The target was a phage tail assembly protein from Chromobacterium, or possibly one domain of it. Its site combined helices, strands and a loop near the C-terminus, and the binder was an antibody Fv.

The target sequence: MAVKEYQLSAPIEAHGETLTVLSLSQPTNRQVQEIGMLPYRVSDDGTPQPLPQWCARYIAKSASIPPSSVDQIALHDFNELCWAMVGFFMKPESKP

The starting antibody: VH: EVQLVQSGAEVKKPGESLKISCKGSGYTFTSSFIGWVRQMPGEGLEWLGIIYPRNSKTKYSPSFQGQVTISVDKSINTAYLHWSSLKASDTAMYFCARTVLYRLDGVIYPGWFDPWGQGTLVTVSS VL: EIQMTQSPSTLSASVGDRVTITCRASQSVYFFLAWYQQKPGKAPKLLIYKADELDSGVPSRFSASGSGTEFTLTISGLQPDDFATYYCQQNPFYTYAFGQGTKVEIK

Co-folded model of the target and the binder:
């Protein structure tokens, strides 16, 4: 199981604890289905664009924190985390 | 195995042109990007540009835009780095490298470099 | 253009030491960062992709972490084979710029 750690710039409260680090797991197919929307779209010029409303739901599931805790995340951290969620969908080509 | 083999070392005078080559084997040449990187003696790595062999689209480093031309001949699986008028400060090791692609929603993004060619030493002196 | 700044520029360490190299980006590159090892007279070799994923065949004493603007490469239990210069590189969205390099010297 691949887990990425993200150091928050400011602490948040989740599950009765103060968190300074989030442990991000790759979303499962079931979690994607439960949310019902991918966390990105690709613009006309090919640039991926995170969709913040759906990224927030992915962050909650990926970090195993409630949605209310996602609301506490500093804005610049939230932007970084949105890109982390999109990144789970960017498949590198396998090496030959 | 994937290999990139570069042309041999060159000794040039200021004002002369340069064309060095990078031949790919062991993979479908048009399925990935080729990047070019310069390393001056005792210095770090500087990216020059990347090219997509399928359609010859290029992106150059802003520092080198207009100074160098990158091209391909996909019929012989070869990428080229062109310099039209060399300066002594262009003395360097020149590397090519294949990119490993990211893919998202059918769009490809050239990612990190793997593998690299062996390098071509170019010496420019009076 | 995004600038990638490595620190330290040179470090000296003994076999068995734990060393850490830092790479800082002038703006966020999220997790789009690779690390390379280059030995004198050789082409660079990929070590790490996507900020923290080891390339196949890279010894487990190498690890990496970070996202956004600050990234680290750690060698736990330095070996003689690890004497080299290390480079970070961001890709694929903004540029393909490298850090200026960190030379690891034994002793």
């Amino acid at each position: 199981m691949a887990v990425k750690e993200y150091q928050l710039s400011a602490p948040i409260e989740a599950h009765g604890e103060t968190l300074t680090v989030l442990s991000l797991s790759q979303p499962t197919n079931r979690q994607v289905q439960e949310i019902g929307m991918l966390p990105y779209r690709v613009s006309d010029d090919g640039t991926p664009q995170p969709l913040p409303q759906w990224c927030a739901r992915y962050i909650a599931k990926s970090a195993s924190i409630p949605p209310s805790s996602v609301d506490q995340i500093a804005l610049h951290d939230f932007n970084e985390l949105c890109w982390a969620m999109v990144g789970f969908f960017m498949k590198p080509e396998s090496k030959p | 195995e994937v290999q990139l083999v570069q042309s041999g070392a060159e000794v040039k005078k200021p004002g002369e042109s340069l064309k060095i080559s990078c031949k790919g084997s062991g993979y479908t040449f048009t399925s990935s990007f080729i990047g070019w990187v310069r390393q001056m003696p005792g210095e770090g790595l500087e990216w020059l540009g990347i090219i997509y062999p399928r359609n010859s689209k290029t992106k150059y480093s802003p520092s080198f835009q207009g100074q160098v031309t990158i091209s391909v001949d996909k019929s012989i699986n070869t990428a080229y780095l062109h310099w039209s008028s060399l300066k002594a400060s262009d003395t360097a090791m020149y590397f090519c490298a294949r990119t490993v692609l990211y893919r998202l929603d059918g769009v490809i993004y050239p990612g990190w470099f793997d593998p690299w060619g062996q390098g071509t030493l170019v010496t420019v002196s009076s | 253009e995004i600038q990638m700044t490595q620190s330290p520029s040179t470090l000296s360490a003994s076999v068995g030491d734990r060393v850490t190299i830092t790479c800082r980006a002038s703006q966020s590159v999220y997790f789009f960062l690779a690390w390379y090892q280059q030995k004198p007279g050789k082409a660079p070799k990929l070590l790490i992709y996507k900020a923290d994923e080891l390339d196949s065949g890279v010894p487990s004493r190498f690890s990496a972490s970070g996202s956004g603007t600050e990234f680290t490469l750690t060698i736990s239990g330095l070996q003689p084979d690890d004497f080299a210069t290390y480079y970070c590189q961001q890709n694929p969205f903004y540029t393909y710029a490298f850090g200026q390099g960190t030379k690891v010297e034994i002793k």

Numbering ran sequentially along each chain. All structures and binding changes were computed, with nothing measured in the lab.

The first candidate changed Y to W at position 94 of the light chain, which was predicted to be harmless. Neither ring at this CDR-L3 position touched the target consistently, and the starting design remained the running best.

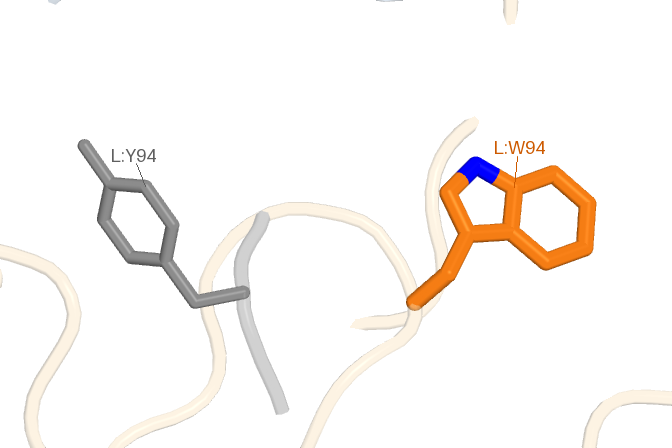
Light Y to W at position 94, with the old binder overlaid on the new pose, the old side chain gray, the new orange, and no target residue (blue in other close-ups) near enough to draw. Throughout, dashed lines are the polar contacts of just the one model drawn; only those that persist from model to model count as bonds in the text.

D to V at heavy position 105, in CDR-H3, gave a poorer predicted binder. The aspartate had rested against target V42. With valine, the complex could not be modelled confidently, leaving the cause uncertain.

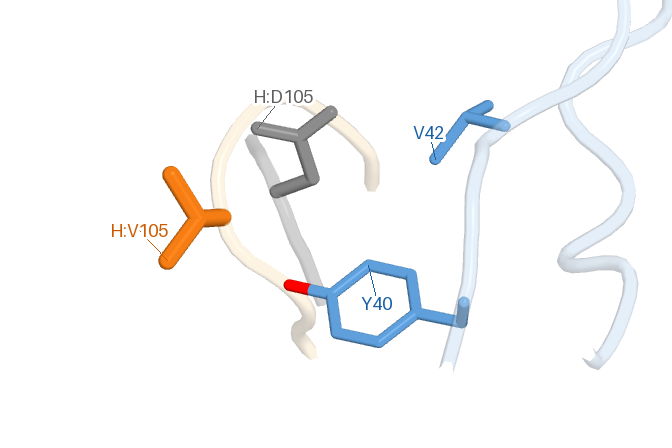
Heavy D to V at position 105, with target Y40 and V42.

Further along that loop, Y to R at heavy position 109 was predicted to be harmful. The tyrosine had hydrogen-bonded to the backbone of target G46 and lain against G46, P48 and M90. Arginine yielded no reliable pose, perhaps because a flexible, charged chain could not replace a ring on that largely nonpolar surface.

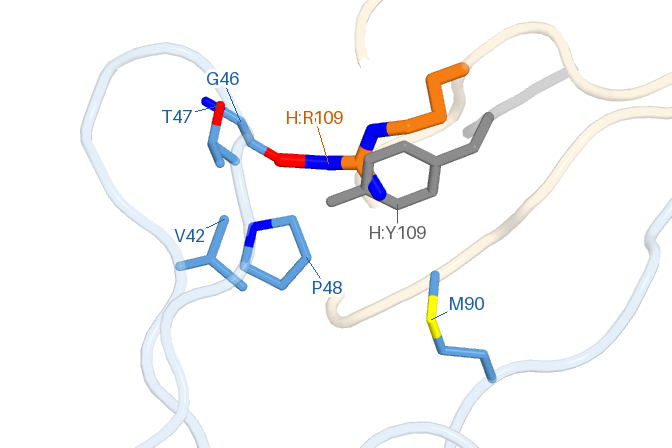
Heavy Y to R at position 109, with target V42, G46, P48 and M90.

Changing D to E at heavy position 114 made no real difference to predicted binding. Both acids formed a salt bridge with target K95, whose flexible side chain presumably accommodated the extra length. The aspartate stayed.

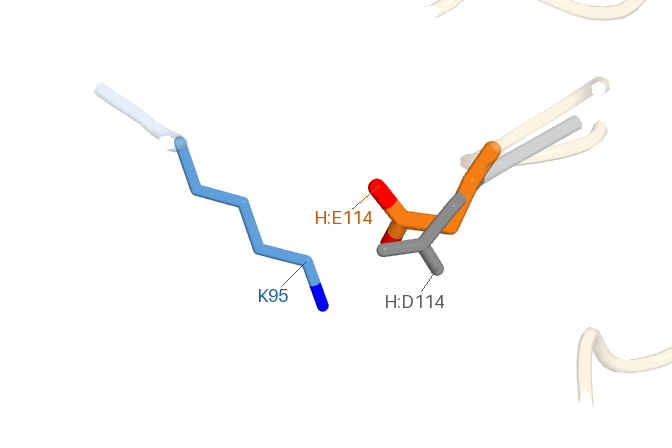
Heavy D to E at position 114, with target K95.

Next came Y to R at heavy position 102, a poorer predicted binder. The tyrosine had leaned on target M90, and sulfur against an aromatic ring is often favorable. Losing that pairing may have mattered, though the arginine's placement was too uncertain to tell.

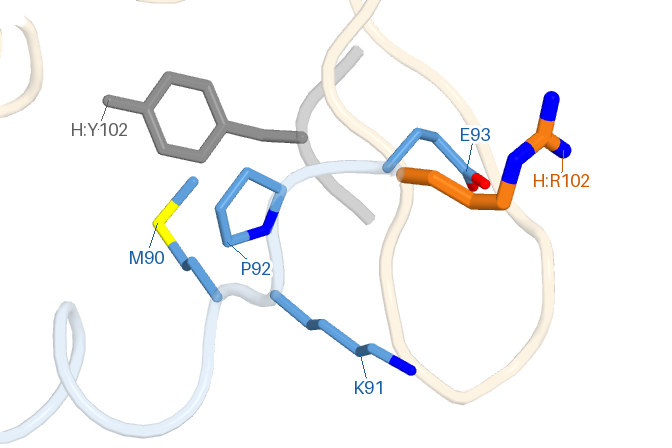
Heavy Y to R at position 102, overlaid on the earlier pose, with target M90 through E93.

L to F at heavy position 104 was predicted to be harmful. The leucine had sat in a hydrophobic pocket of target Y40, V42, P48, F89 and M90. No trustworthy pose emerged with phenylalanine, which may have been too bulky.

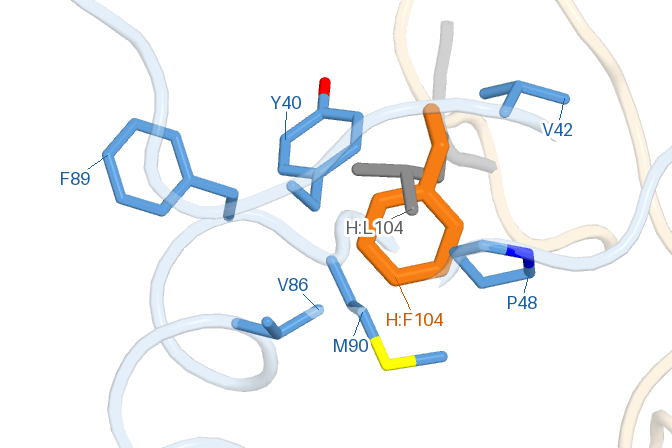
Heavy L to F at position 104, with target Y40, V42, P48, F89 and M90.

W to F at heavy position 112 produced a far better predicted binder. The tryptophan had touched target P92, while the phenylalanine met both P92 and K95. Heavy V100 gained contact with target P92, and light Y49 with P92 and K95. In exchange, heavy V2 left target P96, and heavy R103 lost its backbone hydrogen bond to target K91. The smaller ring probably let the target's tail settle more snugly between the chains. This candidate became the running best.

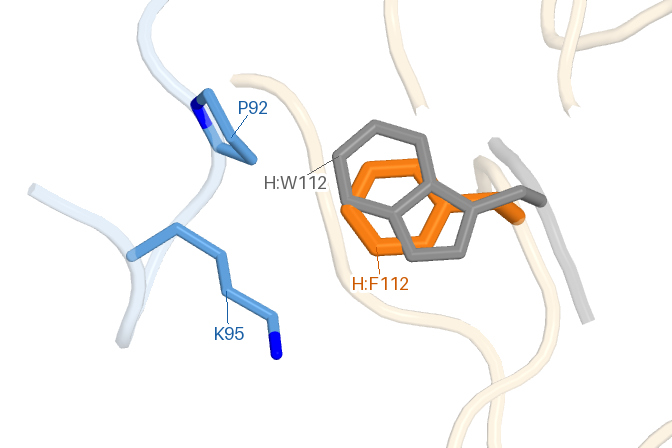
Heavy W to F at position 112, with target P92 and K95.

On that background, F to L at light position 31, in CDR-L1, was predicted to be very harmful. The phenylalanine had reached target K4 and A84, whereas leucine touched only W83. Heavy Y109 also lost target M90, light Y30 stopped resting on target E80, and light K50 lost a hydrogen bond to target K4. The ring seemed to have steadied a wider area than it touched.

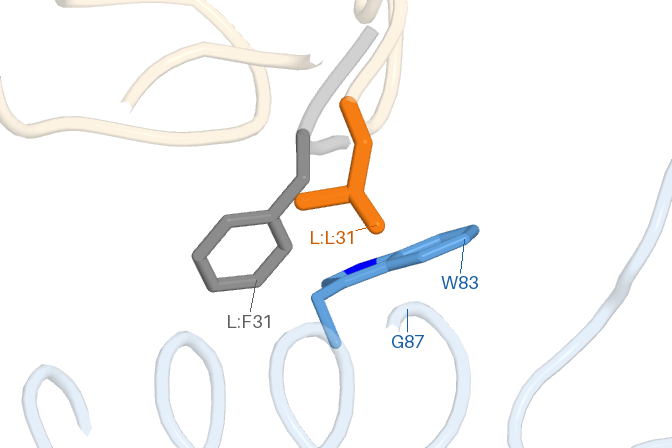
Light F to L at position 31, with the old binder overlaid on the new pose, beside target W83 and G87.

L to R at heavy position 101 made a poorer predicted binder. The arginine preserved the leucine's packing and backbone hydrogen bond with target E93, and even added a salt bridge to it, so the contacts did not explain the decline. Heavy R103 already paired with that glutamate, and another positive charge may have been unwelcome.

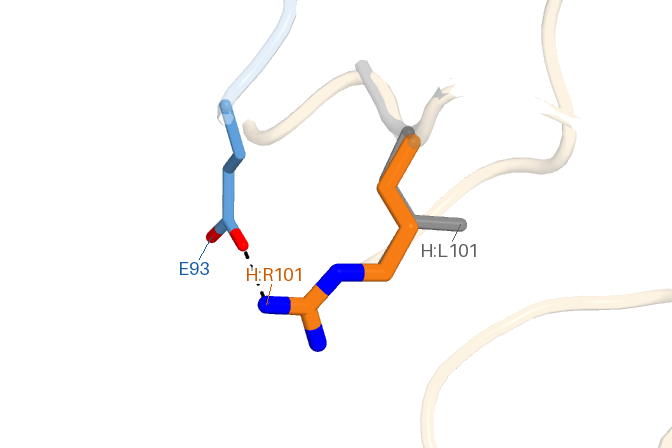
Heavy L to R at position 101, with target E93.

With F to D at light position 32, the candidate was a far poorer predicted binder. The phenylalanine had covered target M90, and the aspartate version could not be placed with confidence. A charge was probably costly against that greasy side chain.

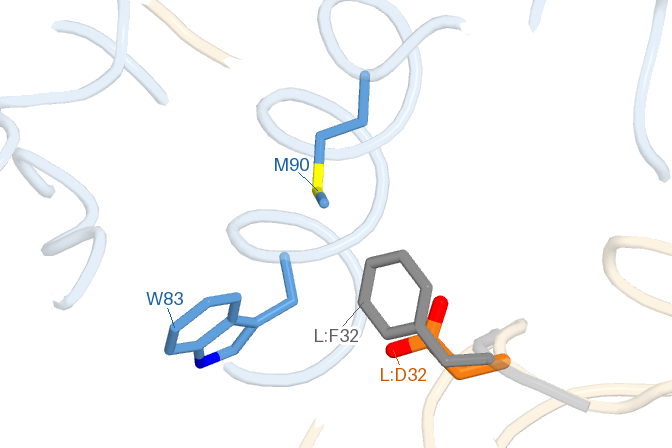
Light F to D at position 32, with target W83 and M90.

F to H at light position 31 was predicted to be harmful. Histidine kept the contact with target A84 but lost K4. Light K50 again lost its hydrogen bond to target K4, although light D52 now packed against that lysine and light F32 against target W83. Histidine cost less than leucine had, suggesting that a flat ring helped and a larger, nonpolar one suited best.

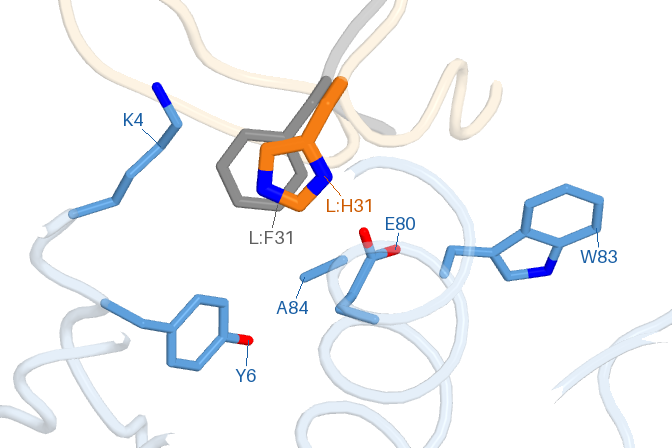
Light F to H at position 31, with target K4, W83 and A84.

D to V at heavy position 105, tried now alongside heavy F112, again gave a poorer predicted binder. Here the aspartate lay against target Y40 and V42, while valine only grazed Y40. Greater hydrophobicity evidently did not ensure a closer fit.

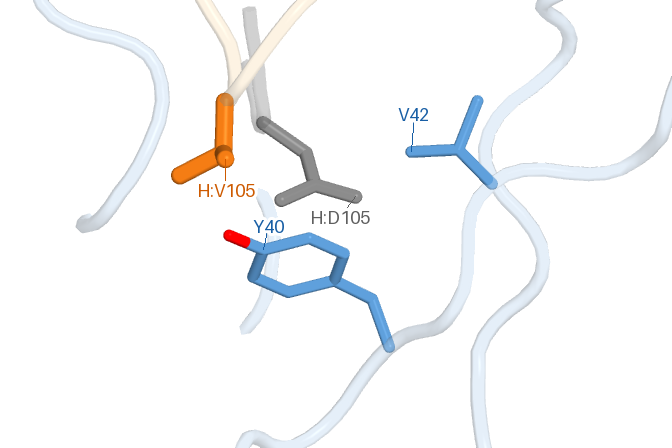
Heavy D to V at position 105 on the newer background, with target Y40 and V42.

Y to H at light position 30 was predicted to be very helpful. The tyrosine had rested against target E80 and W83. Histidine still packed against W83 and hydrogen-bonded to both, so a compact ring able to donate and accept hydrogen bonds apparently suited this helix. Light F32 also gained target W83, and light D52 packed against target K4, but those gains had appeared with light H31 too and were unlikely to be the whole explanation. The mutation joined heavy F112 in the running best.

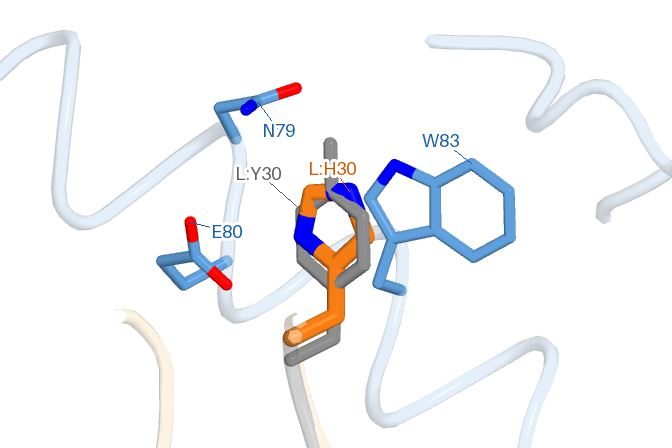
Light Y to H at position 30, with target N79, E80 and W83.

L to S at heavy position 101 was predicted to be harmless. Both residues made the same backbone hydrogen bond to target E93, which needed no particular side chain, although arginine had shown that not every one was tolerated. Leucine stayed.

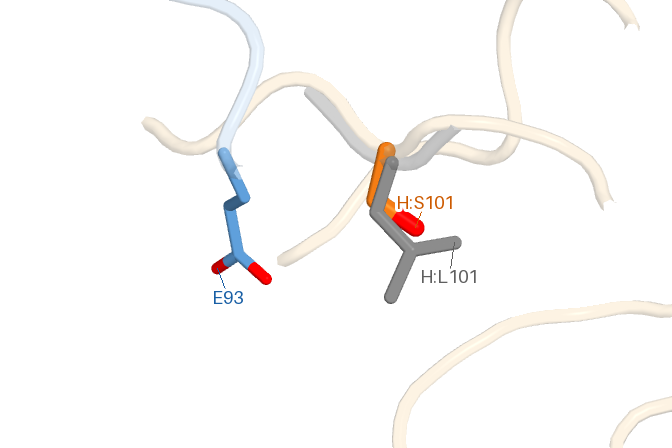
Heavy L to S at position 101, with target E93.

T to S at heavy position 28, in CDR-H1, left predicted binding essentially unchanged. Neither residue made a lasting contact with the target, and the mutation was not kept.

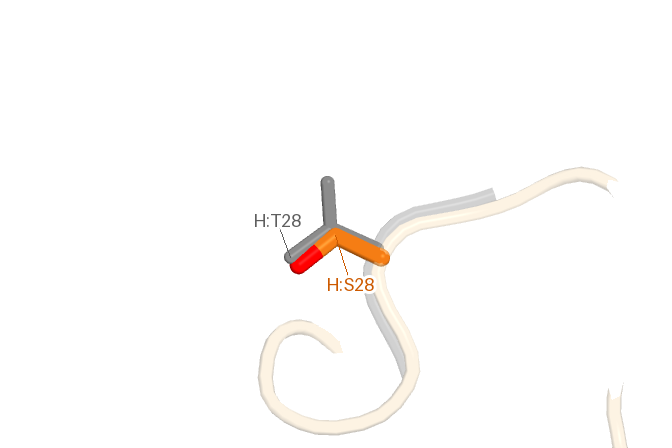
Heavy T to S at position 28, with no target residue near enough to draw.

D to Y at heavy position 105 was predicted to be harmful. Tyrosine retained the aspartate's contact with target Y40 but lost V42, as valine had. Aspartate may have fitted better, or supported the loop's shape.

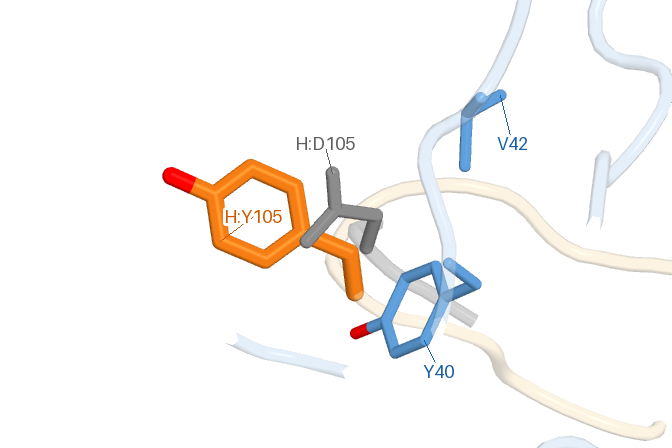
Heavy D to Y at position 105, with target Y40 and V42.

L to F at heavy position 104, revisited on this running best, gave a far poorer predicted binder. Phenylalanine kept all the leucine's pocket contacts and added target V86, while heavy R103 gained packing against target E93. Those contacts did not account for the loss, but both attempts were consistent with a ring that crowded the pocket.

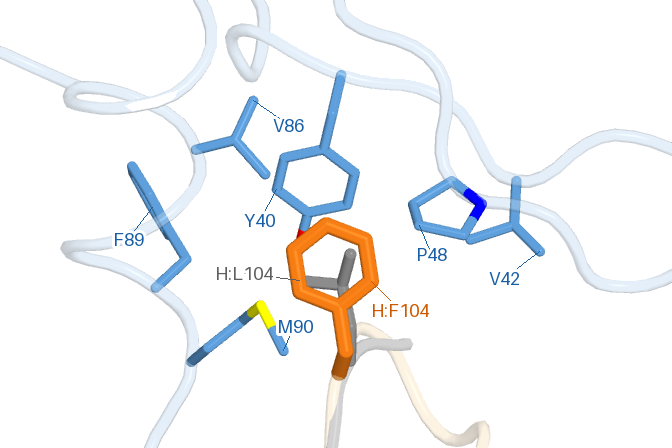
Heavy L to F at position 104, with target Y40, V42, P48, V86, F89 and M90.

The best design overall carried W to F at heavy position 112 and Y to H at light position 30. It was a far better predicted binder than the start, with a confidently modelled interface.

Its sequence: VH: EVQLVQSGAEVKKPGESLKISCKGSGYTFTSSFIGWVRQMPGEGLEWLGIIYPRNSKTKYSPSFQGQVTISVDKSINTAYLHWSSLKASDTAMYFCARTVLYRLDGVIYPGFFDPWGQGTLVTVSS VL: EIQMTQSPSTLSASVGDRVTITCRASQSVHFFLAWYQQKPGKAPKLLIYKADELDSGVPSRFSASGSGTEFTLTISGLQPDDFATYYCQQNPFYTYAFGQGTKVEIK

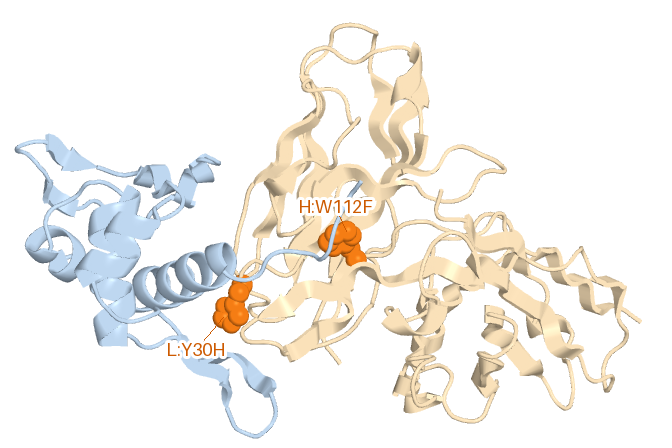
The final complex, with the target pale blue, the binder pale orange and the mutated side chains as orange spheres.

For this target, the predictions favored a hydrophobic core with heavy L104 in the pocket, heavy Y102 and light F32 against target M90, and heavy Y109 beside target G46 and P48. They favored keeping aspartate at heavy 105 and phenylalanine at light 31. Smaller rings did better at two places: phenylalanine at heavy 112 against target P92 and K95, and histidine at light 30, hydrogen-bonding to target E80 and W83.

Around that core, the modelled salt bridges joined heavy R103 to target E93, light D52 and E53 to target K4, and light D55 and heavy D114 to target K95. Only heavy 114 was varied among these, and either acid served. The predictions argued against replacing the core's aromatics with charges, enlarging heavy 104, or putting arginine at heavy 101, even where a mutation added contacts.